Side-chain replacements in an antibody against a helix-turn-helix protein

The target was a small helix-turn-helix domain-containing protein, and the binder was an antibody Fv.

Target sequence: MSAVTPREREIIGWMAAGKTAAEIGAILAISPITVTTHIANAKAKLGVFKETALVAEALRNGIIR

Starting design: VH: QVQLVQSGAEVKKPGSSVKVSCKASGGSISGFSISWVRQAPGQGLEWMGWIGSGRVKKNYAQKFQGRVIITADESSNTAYMELNSLKSEDTAVYYCAKLSYVPDSDSGSDVTFYLGIWGQGTMVTVSS VL: DIVLTQTPLSLPVSLGDQASISCRSSQSVEEDDGSSQMHWYLQKPGQSPKLLIYKVSNRASGVPDRFSGSGSGTDFTLKISRVEAEDLGVYFCSQIREGLITTFGAGTKLELK

Here is the predicted structure of the unmutated complex.
């Protein structure tokens, strides 16, 4: 089982590319609120408070890249 | 809404182990991060550790390293805390608590985490 | 580990009194953005703890406005402007940091004189 859902992984990938929640929402055709909900769920799964920590933790665990 | 229901009270002998269960309803345990907190009679709250949703991340308080094992079972929708090598000082009420969050509307912090939903507690008494 | 020191440990009051509870951390709990993941819980007799204040000053849902929180850095305060009977119990400050490592203060028992 993956530590995060496929959508969460996709969103973290765009965060690593420097995209904002609004930009990610536009890319994926979903609302920015939906994007931030996915980000919050991923943060809770990985025990981090901040987006930069989320991306770093995802890299360390092989979740992205 | 989300509820956490814990297993019943236990009486244990020193040197034994206890495993307390925490069954979730109103949501899947796979989406929850669960902390365990204990409270000795007449005393304060003591954080023991947590398990993240997806079971990738765990952290234990240093005091309990080597004695505590926190797990979750998605098929039964239940989290568990096992405390080994029990001593009389381990006599306490043991709580499970679900991590809750608020999207950050304030400057700078992306999300706020707190222990928002608590189980009813499980009394564990360790006596010879 | 961050140690949270609450004062007083016991706070006897009459109904209608103002109450003030202090929580001091052994090191700053302030994030780079100036915010602090410092929370207050109330545990009423025979009950599980419940969130009262999150992130220093934000009231949880259903918490009356007679409760207020303030502070920064290492010094934090919970105030009750007019104590009511349902406010009696033990108040805990708590901090959460990266890795979701959590600590609690020892508690302040708010009780009738």
């Amino acid at each position: 089982m993956s530590a995060v859902t496929p959508r969460e992984r996709e969103i973290i990938g765009w965060m690593a590319a420097g995209k904002t929640a609004a930009e990610i929402g536009a890319i994926l055709a979903i609302s920015p609120i939906t994007v931030t909900t996915h980000i919050a769920n991923a943060k809770a799964k990985l025990g981090v408070f901040k987006e930069t920590a989320l991306v770093a933790e995802a890299l360390r665990n092989g979740i992205i890249r | 809404q989300v509820q956490l229901v814990q297993s019943g009270a236990e009486v244990k002998k020193p040197g034994s182990s206890v495993k307390v269960s925490c069954k979730a309803s109103g949501g899947s345990i796979s989406g929850f991060s669960i902390s365990w907190v204990r409270q000795a009679p007449g005393q304060g709250l003591e954080w023991m550790g947590w398990i993240g949703s997806g079971r990738v991340k765990k952290n234990y308080a240093q005091k309990f390293q080597g004695r505590v094992i926190i797990t979750a079972d998605e098929s039964s929708n239940t989290a568990y805390m096992e405390l080994n090598s029990l001593k009389s000082e381990d006599t306490a009420v043991y709580y499970c608590a679900k991590l809750s969050y608020v999207p950050d509307s304030d400057s700078g912090s992306d999300v706020t985490f707190y222990l928002g939903i608590w189980g009813q507690g499980t009394m564990v008494t360790v006596s010879s | 580990d961050i140690v949270l020191t609450q004062t007083p440990l016991s706070l006897p009051v009459s109904l209608g009194d103002q109450a003030s509870i202090s929580c001091r951390s052994s090191q700053s709990v302030e994030e780079d953005d100036g915010s602090s993941q410092m929370h207050w819980y109330l545990q009423k007799p025979g009950q599980s703890p419940k969130l009262l204040i999150y992130k220093v000053s934000n009231r949880a849902s259903g918490v009356p406005d007679r409760f207020s929180g303030s502070g920064s850095g290492t010094d934090f305060t919970l105030k009750i402007s007019r104590v009511e009977a349902e406010d009696l119990g033990v108040y805990f400050c708590s901090q959460i940091r990266e890795g979701l490592i959590t600590t609690f203060g020892a508690g302040t028992k708010l009780e009738l004189k």

The site lay mainly along the target's helix bearing Ala40, Lys43 and Ala44, and the following loop from Gly47 to Lys50. Numbering is sequential along each chain; binder residues carry VH or VL, and unmarked residues are the target's. All structures and binding outcomes here were computed, not measured. Each trial was compared with the best design up to then, called the parent sequence.

Trial 1. VH P103R/F113M with VL E31D/G99Y far outperformed the starting design in silico and became the parent sequence. Where proline had made no steady contact, VH Arg103 reached Thr36, Thr37 and Ala40, hydrogen-bonding to both threonines. VL Tyr99 kept glycine's backbone bond to Gly47, added packing against Val48 and Glu57, and hydrogen-bonded to Arg60. VH Met113 covered the same residues as phenylalanine, and VL Asp31 took over the Lys50 salt bridge from VL Asp33. The wider footprint probably helped, though no replacement was isolated.

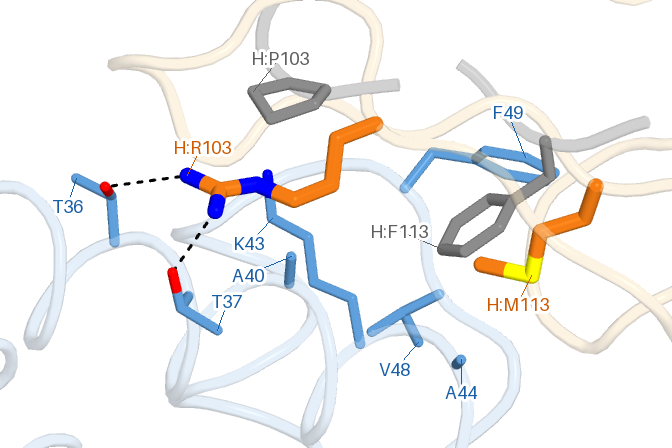
VH F113M/P103R beside Thr36, Thr37, Ala40, Ala44 and Phe49, with old side chains gray, new ones orange and target residues blue. Throughout, dashed lines are the polar contacts of just the one model drawn; some don't hold up in repeat predictions, and the text doesn't count them.

Trial 2. VH S53A/Y101P/D106P with VL I96T was predicted to weaken binding greatly. VH Ala53 gained a backbone bond to Lys45, and VL Thr96 still met Phe49. But VH Pro101 traded tyrosine's contacts with Asn41 and Ala44 for Ala40, and VH Arg103 lost its packing. Two rigid prolines may have distorted CDR-H3.

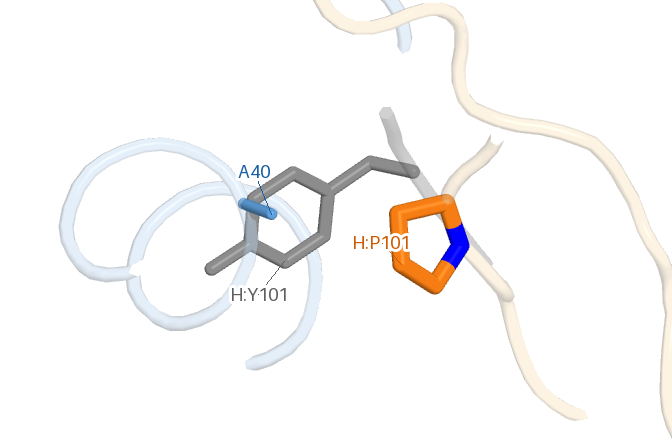
VH Y101P near Ala40, with the old binder laid onto the new pose.

Trial 3. VH G54S/G108S left predicted binding about the same, and the parent sequence stayed. VH Ser54 settled against Ala3, which glycine had only grazed, while VH Ser108 remained at the fringe of Thr36. Elsewhere, CDR-H3 gained contact with Ile33 but loosened at Lys43, perhaps an even exchange.

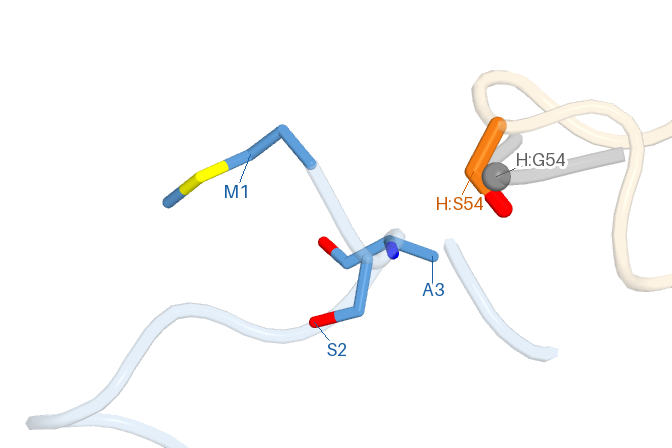
VH G54S beside Met1, Ser2 and Ala3.

Trial 4. VH Y101R/R103Q with VL D31S/Y99I underperformed in silico. VH Arg101 kept tyrosine's partners and added Ala40, but the shorter VH Gln103 let go of the threonines. VL Ser31 lacked the charge to pair with Lys50, and VL Ile99 lost Val48 and Arg60. New contacts from VL Asp32 apparently did not compensate.

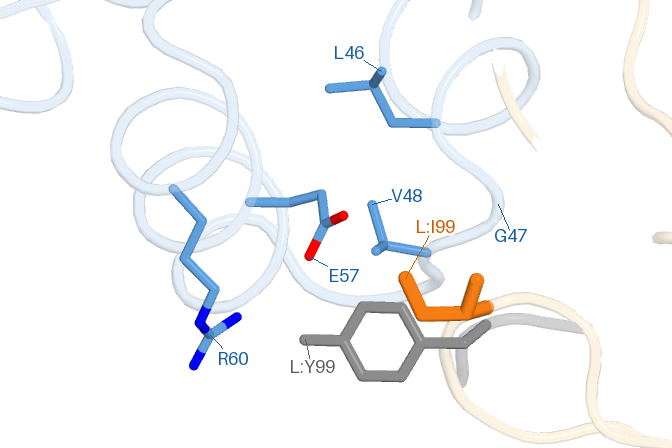
VL Y99I near Gly47, Val48, Glu57 and Arg60.

Trial 5. VH G54S/Y101I was predicted to strengthen binding, and both replacements were carried forward. VH Ser54 again rested on Ala3. VH Ile101 gave up tyrosine's hydrogen bond to Asn41 but stayed against Ala44, whose methyl group may suit a compact nonpolar partner. VH Lys57 also gained packing on Leu46, and VL Leu100 on Phe49.

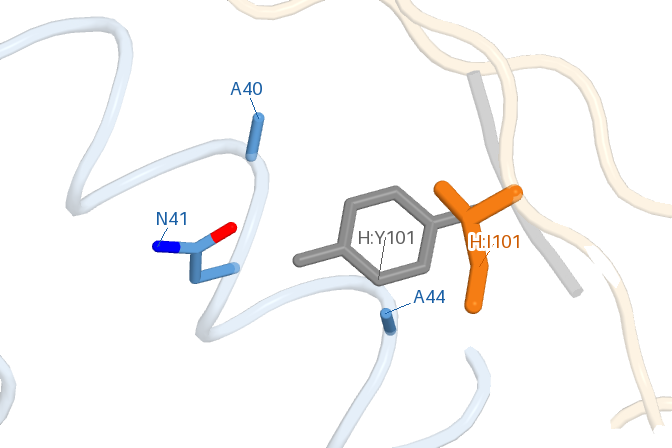
VH Y101I beside Ala40, Asn41 and Ala44.

Trial 6. VH G108S/M113Y with VL I96V/E98H underperformed the new parent sequence in silico. VH Tyr113 added hydrogen bonds to the target's backbone, and VL Val96 stayed on Phe49. However, VL His98 lost glutamate's packing and its bonds to the backbone of Phe49 and Lys50, and VL Tyr99 released Arg60. A carboxylate accepts bonds from backbone amides well, so its removal may have loosened CDR-L3.

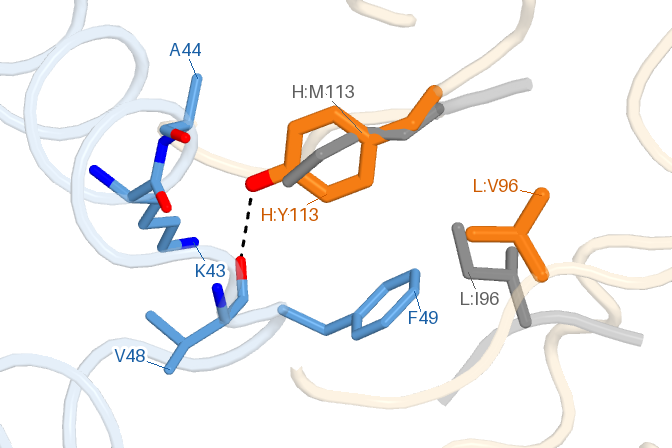
VH M113Y and VL I96V around Lys43, Ala44, Val48 and Phe49.

Trial 7. For VL I96V/L100R, the prediction was much weaker binding. Valine preserved the Phe49 contact, but VL Arg100 gave up leucine's packing on that ring and bonded to the backbone of Ala44. VH Trp50 also lost Gly47. A long, charged side chain probably fitted poorly in this nonpolar spot.

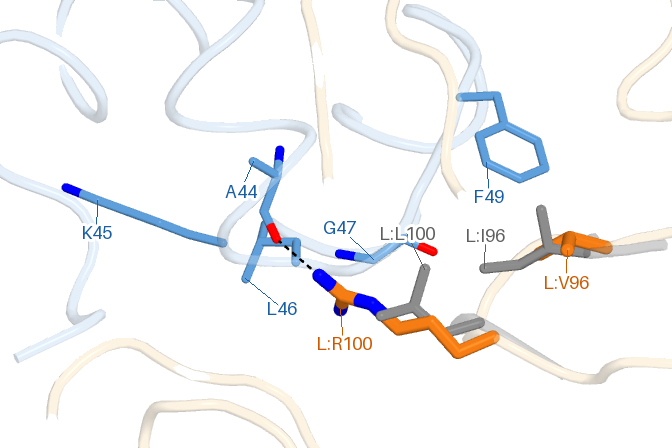
VL L100R/I96V near Ala44, Gly47 and Phe49.

Trial 8. VH R103I with VL Y99I underperformed by a wide margin in silico. VH Ile103 kept Ala40 but lost Thr37, and VL Ile99 again lost Val48 and Arg60. Isoleucine offers neither the reach nor the polar tip of the residues it replaced, a likely reason, though their shares could not be separated.

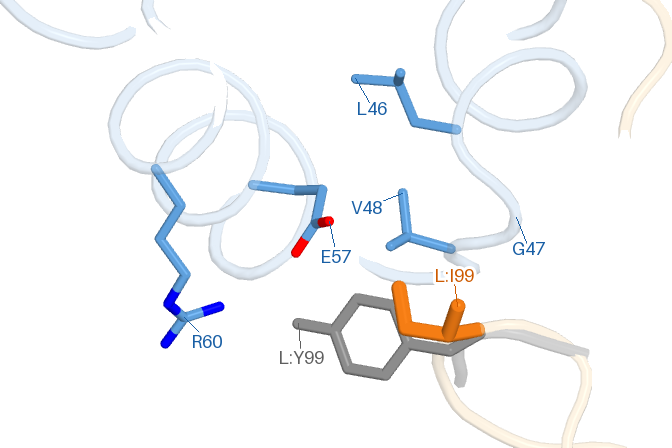
VL Y99I beside Gly47, Val48, Glu57 and Arg60.

Trial 9. VH W50P/D110E was predicted to weaken binding sharply. Tryptophan had lain against Gly47, where the absence of a side chain lets a flat ring approach the backbone; proline made no steady contact. VH Glu110 failed to keep aspartate's salt bridge with Lys43. The pose shifted, and CDR-H2 lost contacts with Met1, Ala3 and Leu46.

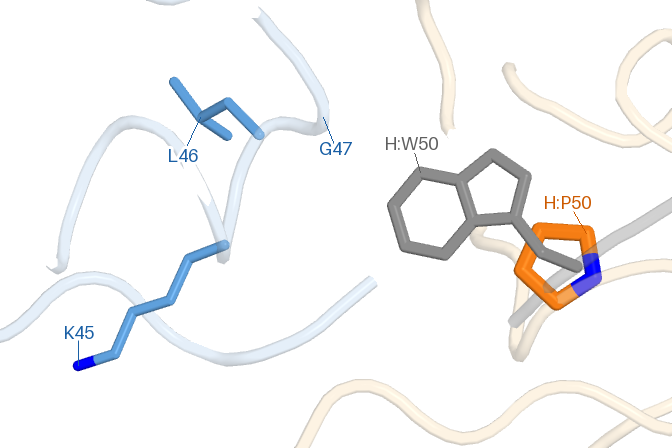
VH W50P near Lys45, Leu46 and Gly47.

Trial 10. VH M113I with VL Q37Y fell far below the parent sequence in silico. VH Ile113 met Ala44 and Phe49 just as methionine had, but VL Tyr37 lost glutamine's contact with Phe49. Branching or extra bulk may have been hard to accommodate around that ring, although the contacts hardly explained so large a drop.

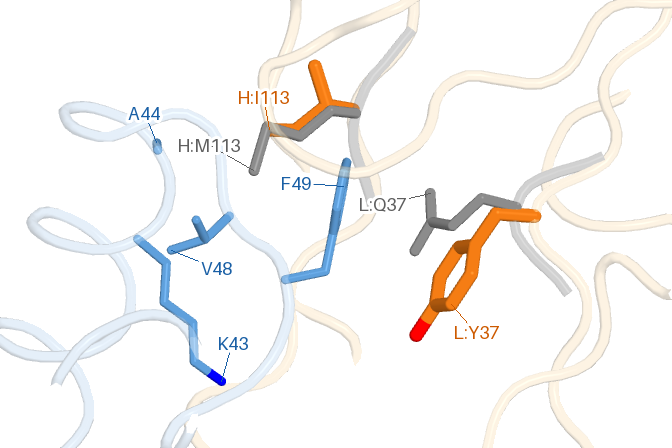
VH M113I and VL Q37Y around Ala44 and Phe49.

Trial 11. VH S54P/K57L/R103G with VL D32N was predicted to bind much more weakly. VH Pro54 left Ala3, VH Gly103 lost Thr37 and Ala40, and VL Asn32 lost a marginal contact with Lys50. VH Leu57 still packed against Leu46 but could not replace lysine's salt bridge to Glu57. With several anchors gone together, the pose shifted.

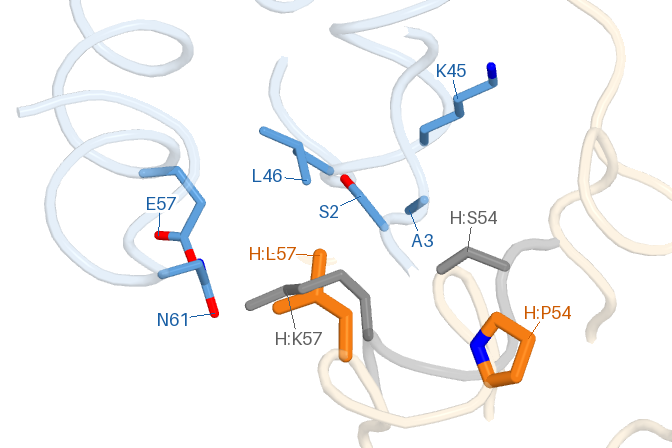
VH K57L/S54P near Ala3, Leu46 and Glu57.

Trial 12. VH S33F/S54Y/S109Q with VL Q37L underperformed heavily in silico. The complex could not be modelled reliably, so the new contacts were unknown. In the parent sequence, VH Ser109 had nestled against Thr36 and Ile39 and hydrogen-bonded to Lys43 and Glu51. Enlarging three serines at once may have crowded the interface.

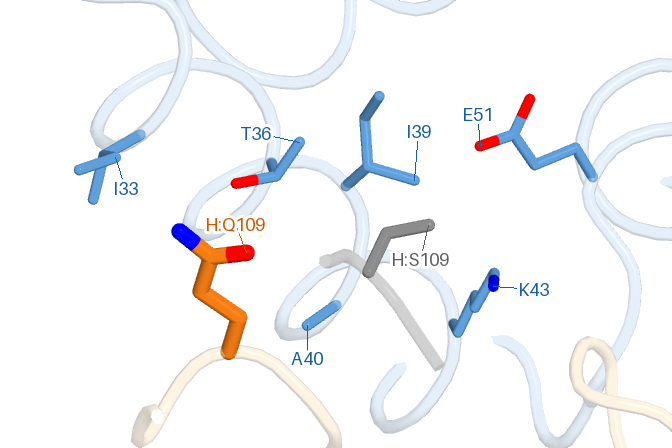
VH S109Q near Thr36, Ile39, Lys43 and Glu51, with the variant laid onto the earlier design's pose.

Trial 13. VH S33Y/D110E performed on a par with the parent sequence in silico and was not kept. Serine had only brushed Ala44, whereas VH Tyr33 hydrogen-bonded to the backbone of Ala44, Lys45 and Gly47. Against that, VH Glu110 again lacked the Lys43 salt bridge, and CDR-H2 lost packing. This result suggested that proline had been the larger problem in trial 9.

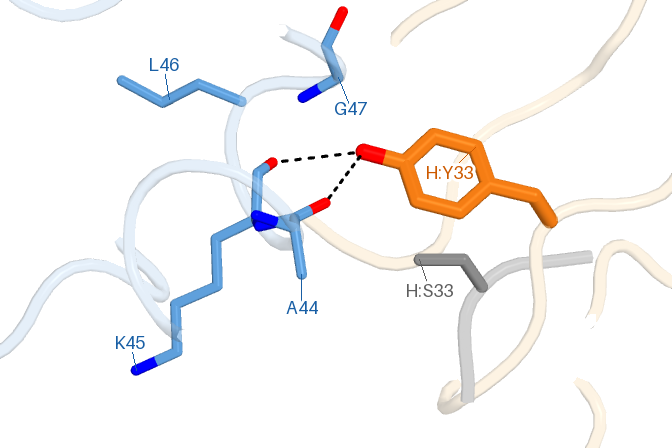
VH S33Y beside Ala44, Lys45 and Gly47.

Trial 14. VH S54E/S109R was predicted to weaken binding substantially. VH Glu54 gained backbone bonds to Ala3 and Val4. VH Arg109, however, kept only Thr36, losing serine's packing on Ile39 and its bonds to Lys43 and Glu51. A large positive side chain next to Lys43 was plausibly a poor substitute for a small hydroxyl.

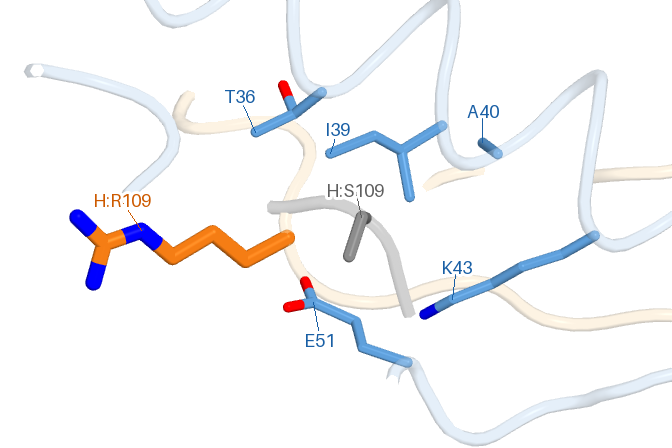
VH S109R near Thr36, Ile39, Lys43 and Glu51.

Trial 15. VH I29L/R103P with VL Q37L/Y99G greatly underperformed in silico. Two replacements restored starting residues: VH Pro103 lost Thr37 and Ala40, and VL Gly99 kept only the backbone bond to Gly47. VH Leu29 stayed out of contact and VL Leu37 still met Phe49, so the reversions were the likelier cause.

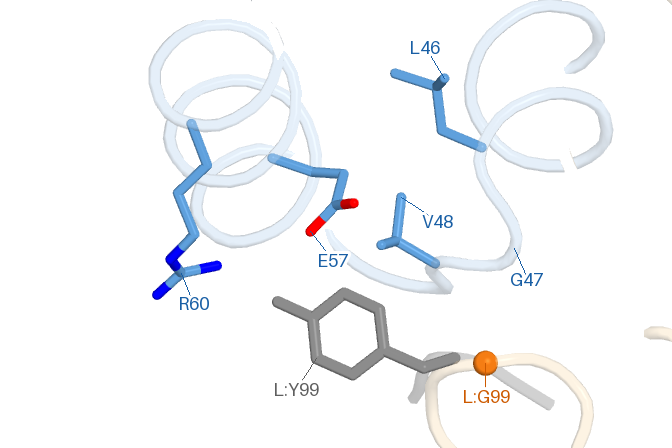
VL Y99G beside Gly47, Val48, Glu57 and Arg60.

Trial 16. With VH I101D/G108D and VL Y99I/L100F, predicted binding was far weaker, and no dependable pose emerged. The set put a charge where isoleucine had met Ala44, removed the tyrosine that reached Arg60, and enlarged the leucine beside Gly47 and Phe49. Any of these might have contributed.

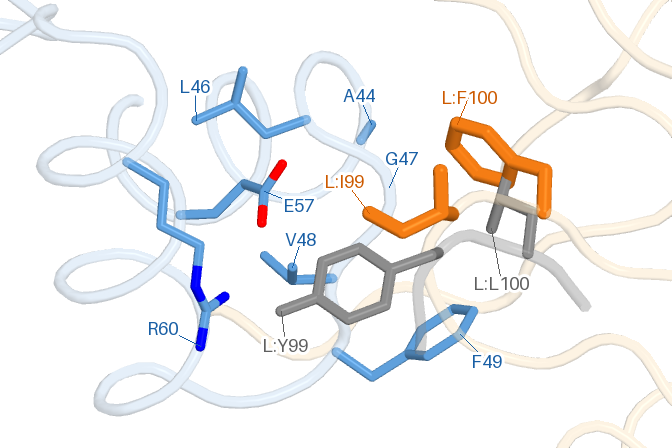
VL Y99I/L100F near Gly47, Phe49, Glu57 and Arg60.

Trial 17. VH K57Q with VL L100N underperformed in silico. VH Gln57 kept Leu46 but, being neutral, lost the salt bridge to Glu57. Polar VL Asn100 only skimmed Gly47 and left Phe49. Both amides seemed to match their surroundings less well than the residues they replaced.

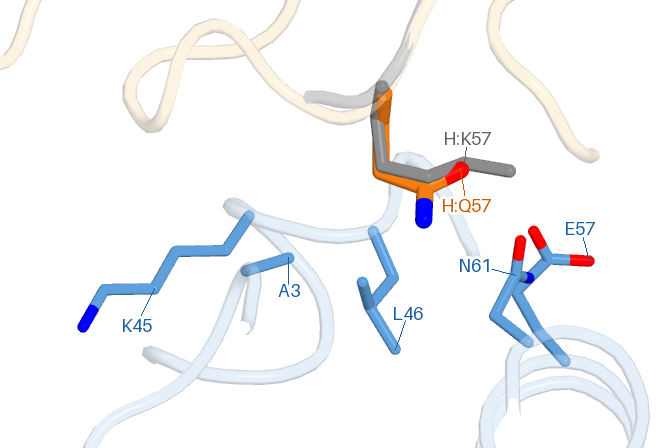
VH K57Q beside Leu46 and Glu57.

Trial 18. VH L99I/G108S was predicted to strengthen binding and became the parent sequence. VH position 99 made no steady contact with either side chain, and VH Ser108, like glycine, only grazed Thr36. VH Asp106 gained Ile33, while VH Asp110 lost its salt bridge and VL Leu100 left Phe49. These contacts did not explain the gain; a change in CDR-H3 shape was one possibility.

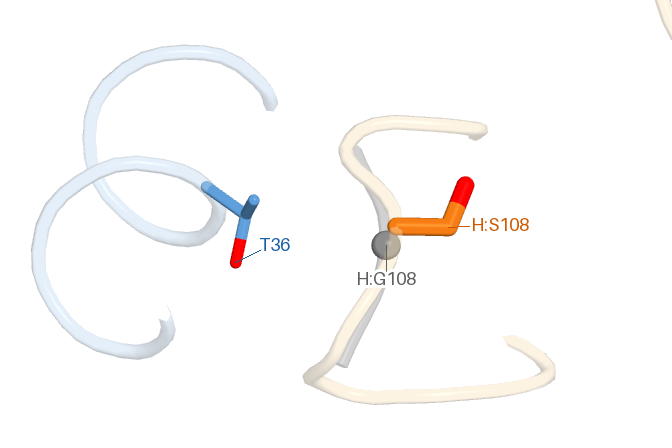
VH G108S near Thr36.

That design was the best overall, carrying VH G54S/L99I/Y101I/P103R/G108S/F113M and VL E31D/G99Y. It far outperformed the starting design in silico, with a confidently predicted interface.

Final design: VH: QVQLVQSGAEVKKPGSSVKVSCKASGGSISGFSISWVRQAPGQGLEWMGWIGSSRVKKNYAQKFQGRVIITADESSNTAYMELNSLKSEDTAVYYCAKISIVRDSDSSSDVTMYLGIWGQGTMVTVSS VL: DIVLTQTPLSLPVSLGDQASISCRSSQSVEDDDGSSQMHWYLQKPGQSPKLLIYKVSNRASGVPDRFSGSGSGTDFTLKISRVEAEDLGVYFCSQIREYLITTFGAGTKLELK

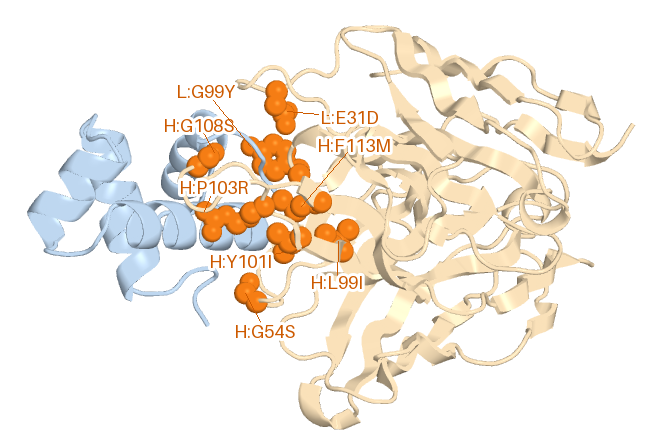
The whole final complex, with the target pale blue, the binder pale orange and side chains that differ from the start as orange spheres.

So what did this target want? Replacements always came in groups, so each preference is an inference. Along the helix, the predictions favored a long hydrogen-bond donor, VH Arg103, at Thr36 and Thr37; a compact nonpolar VH Ile101 on Ala44; and a small hydroxyl, VH Ser109, between Lys43 and Glu51.

Around the loop, they favored flat VH Trp50 and nonpolar VL Leu100 against Gly47, with flexible VH Met113, VL Gln37 and VL Ile96 surrounding Phe49 and acidic VL Glu98 bonding to the backbone. Beyond it, they favored VL Tyr99 reaching Val48, Glu57 and Arg60, and positive VH Lys57 opposite Glu57.

The predictions disfavored new prolines in the binding loops, bulk at VH 109, polar side chains at VL 100, and any tested replacement of VH Arg103 or VL Tyr99. The VH Asp110 salt bridge appeared dispensable, and extra backbone hydrogen bonds did not improve predicted binding when established contacts were lost alongside them.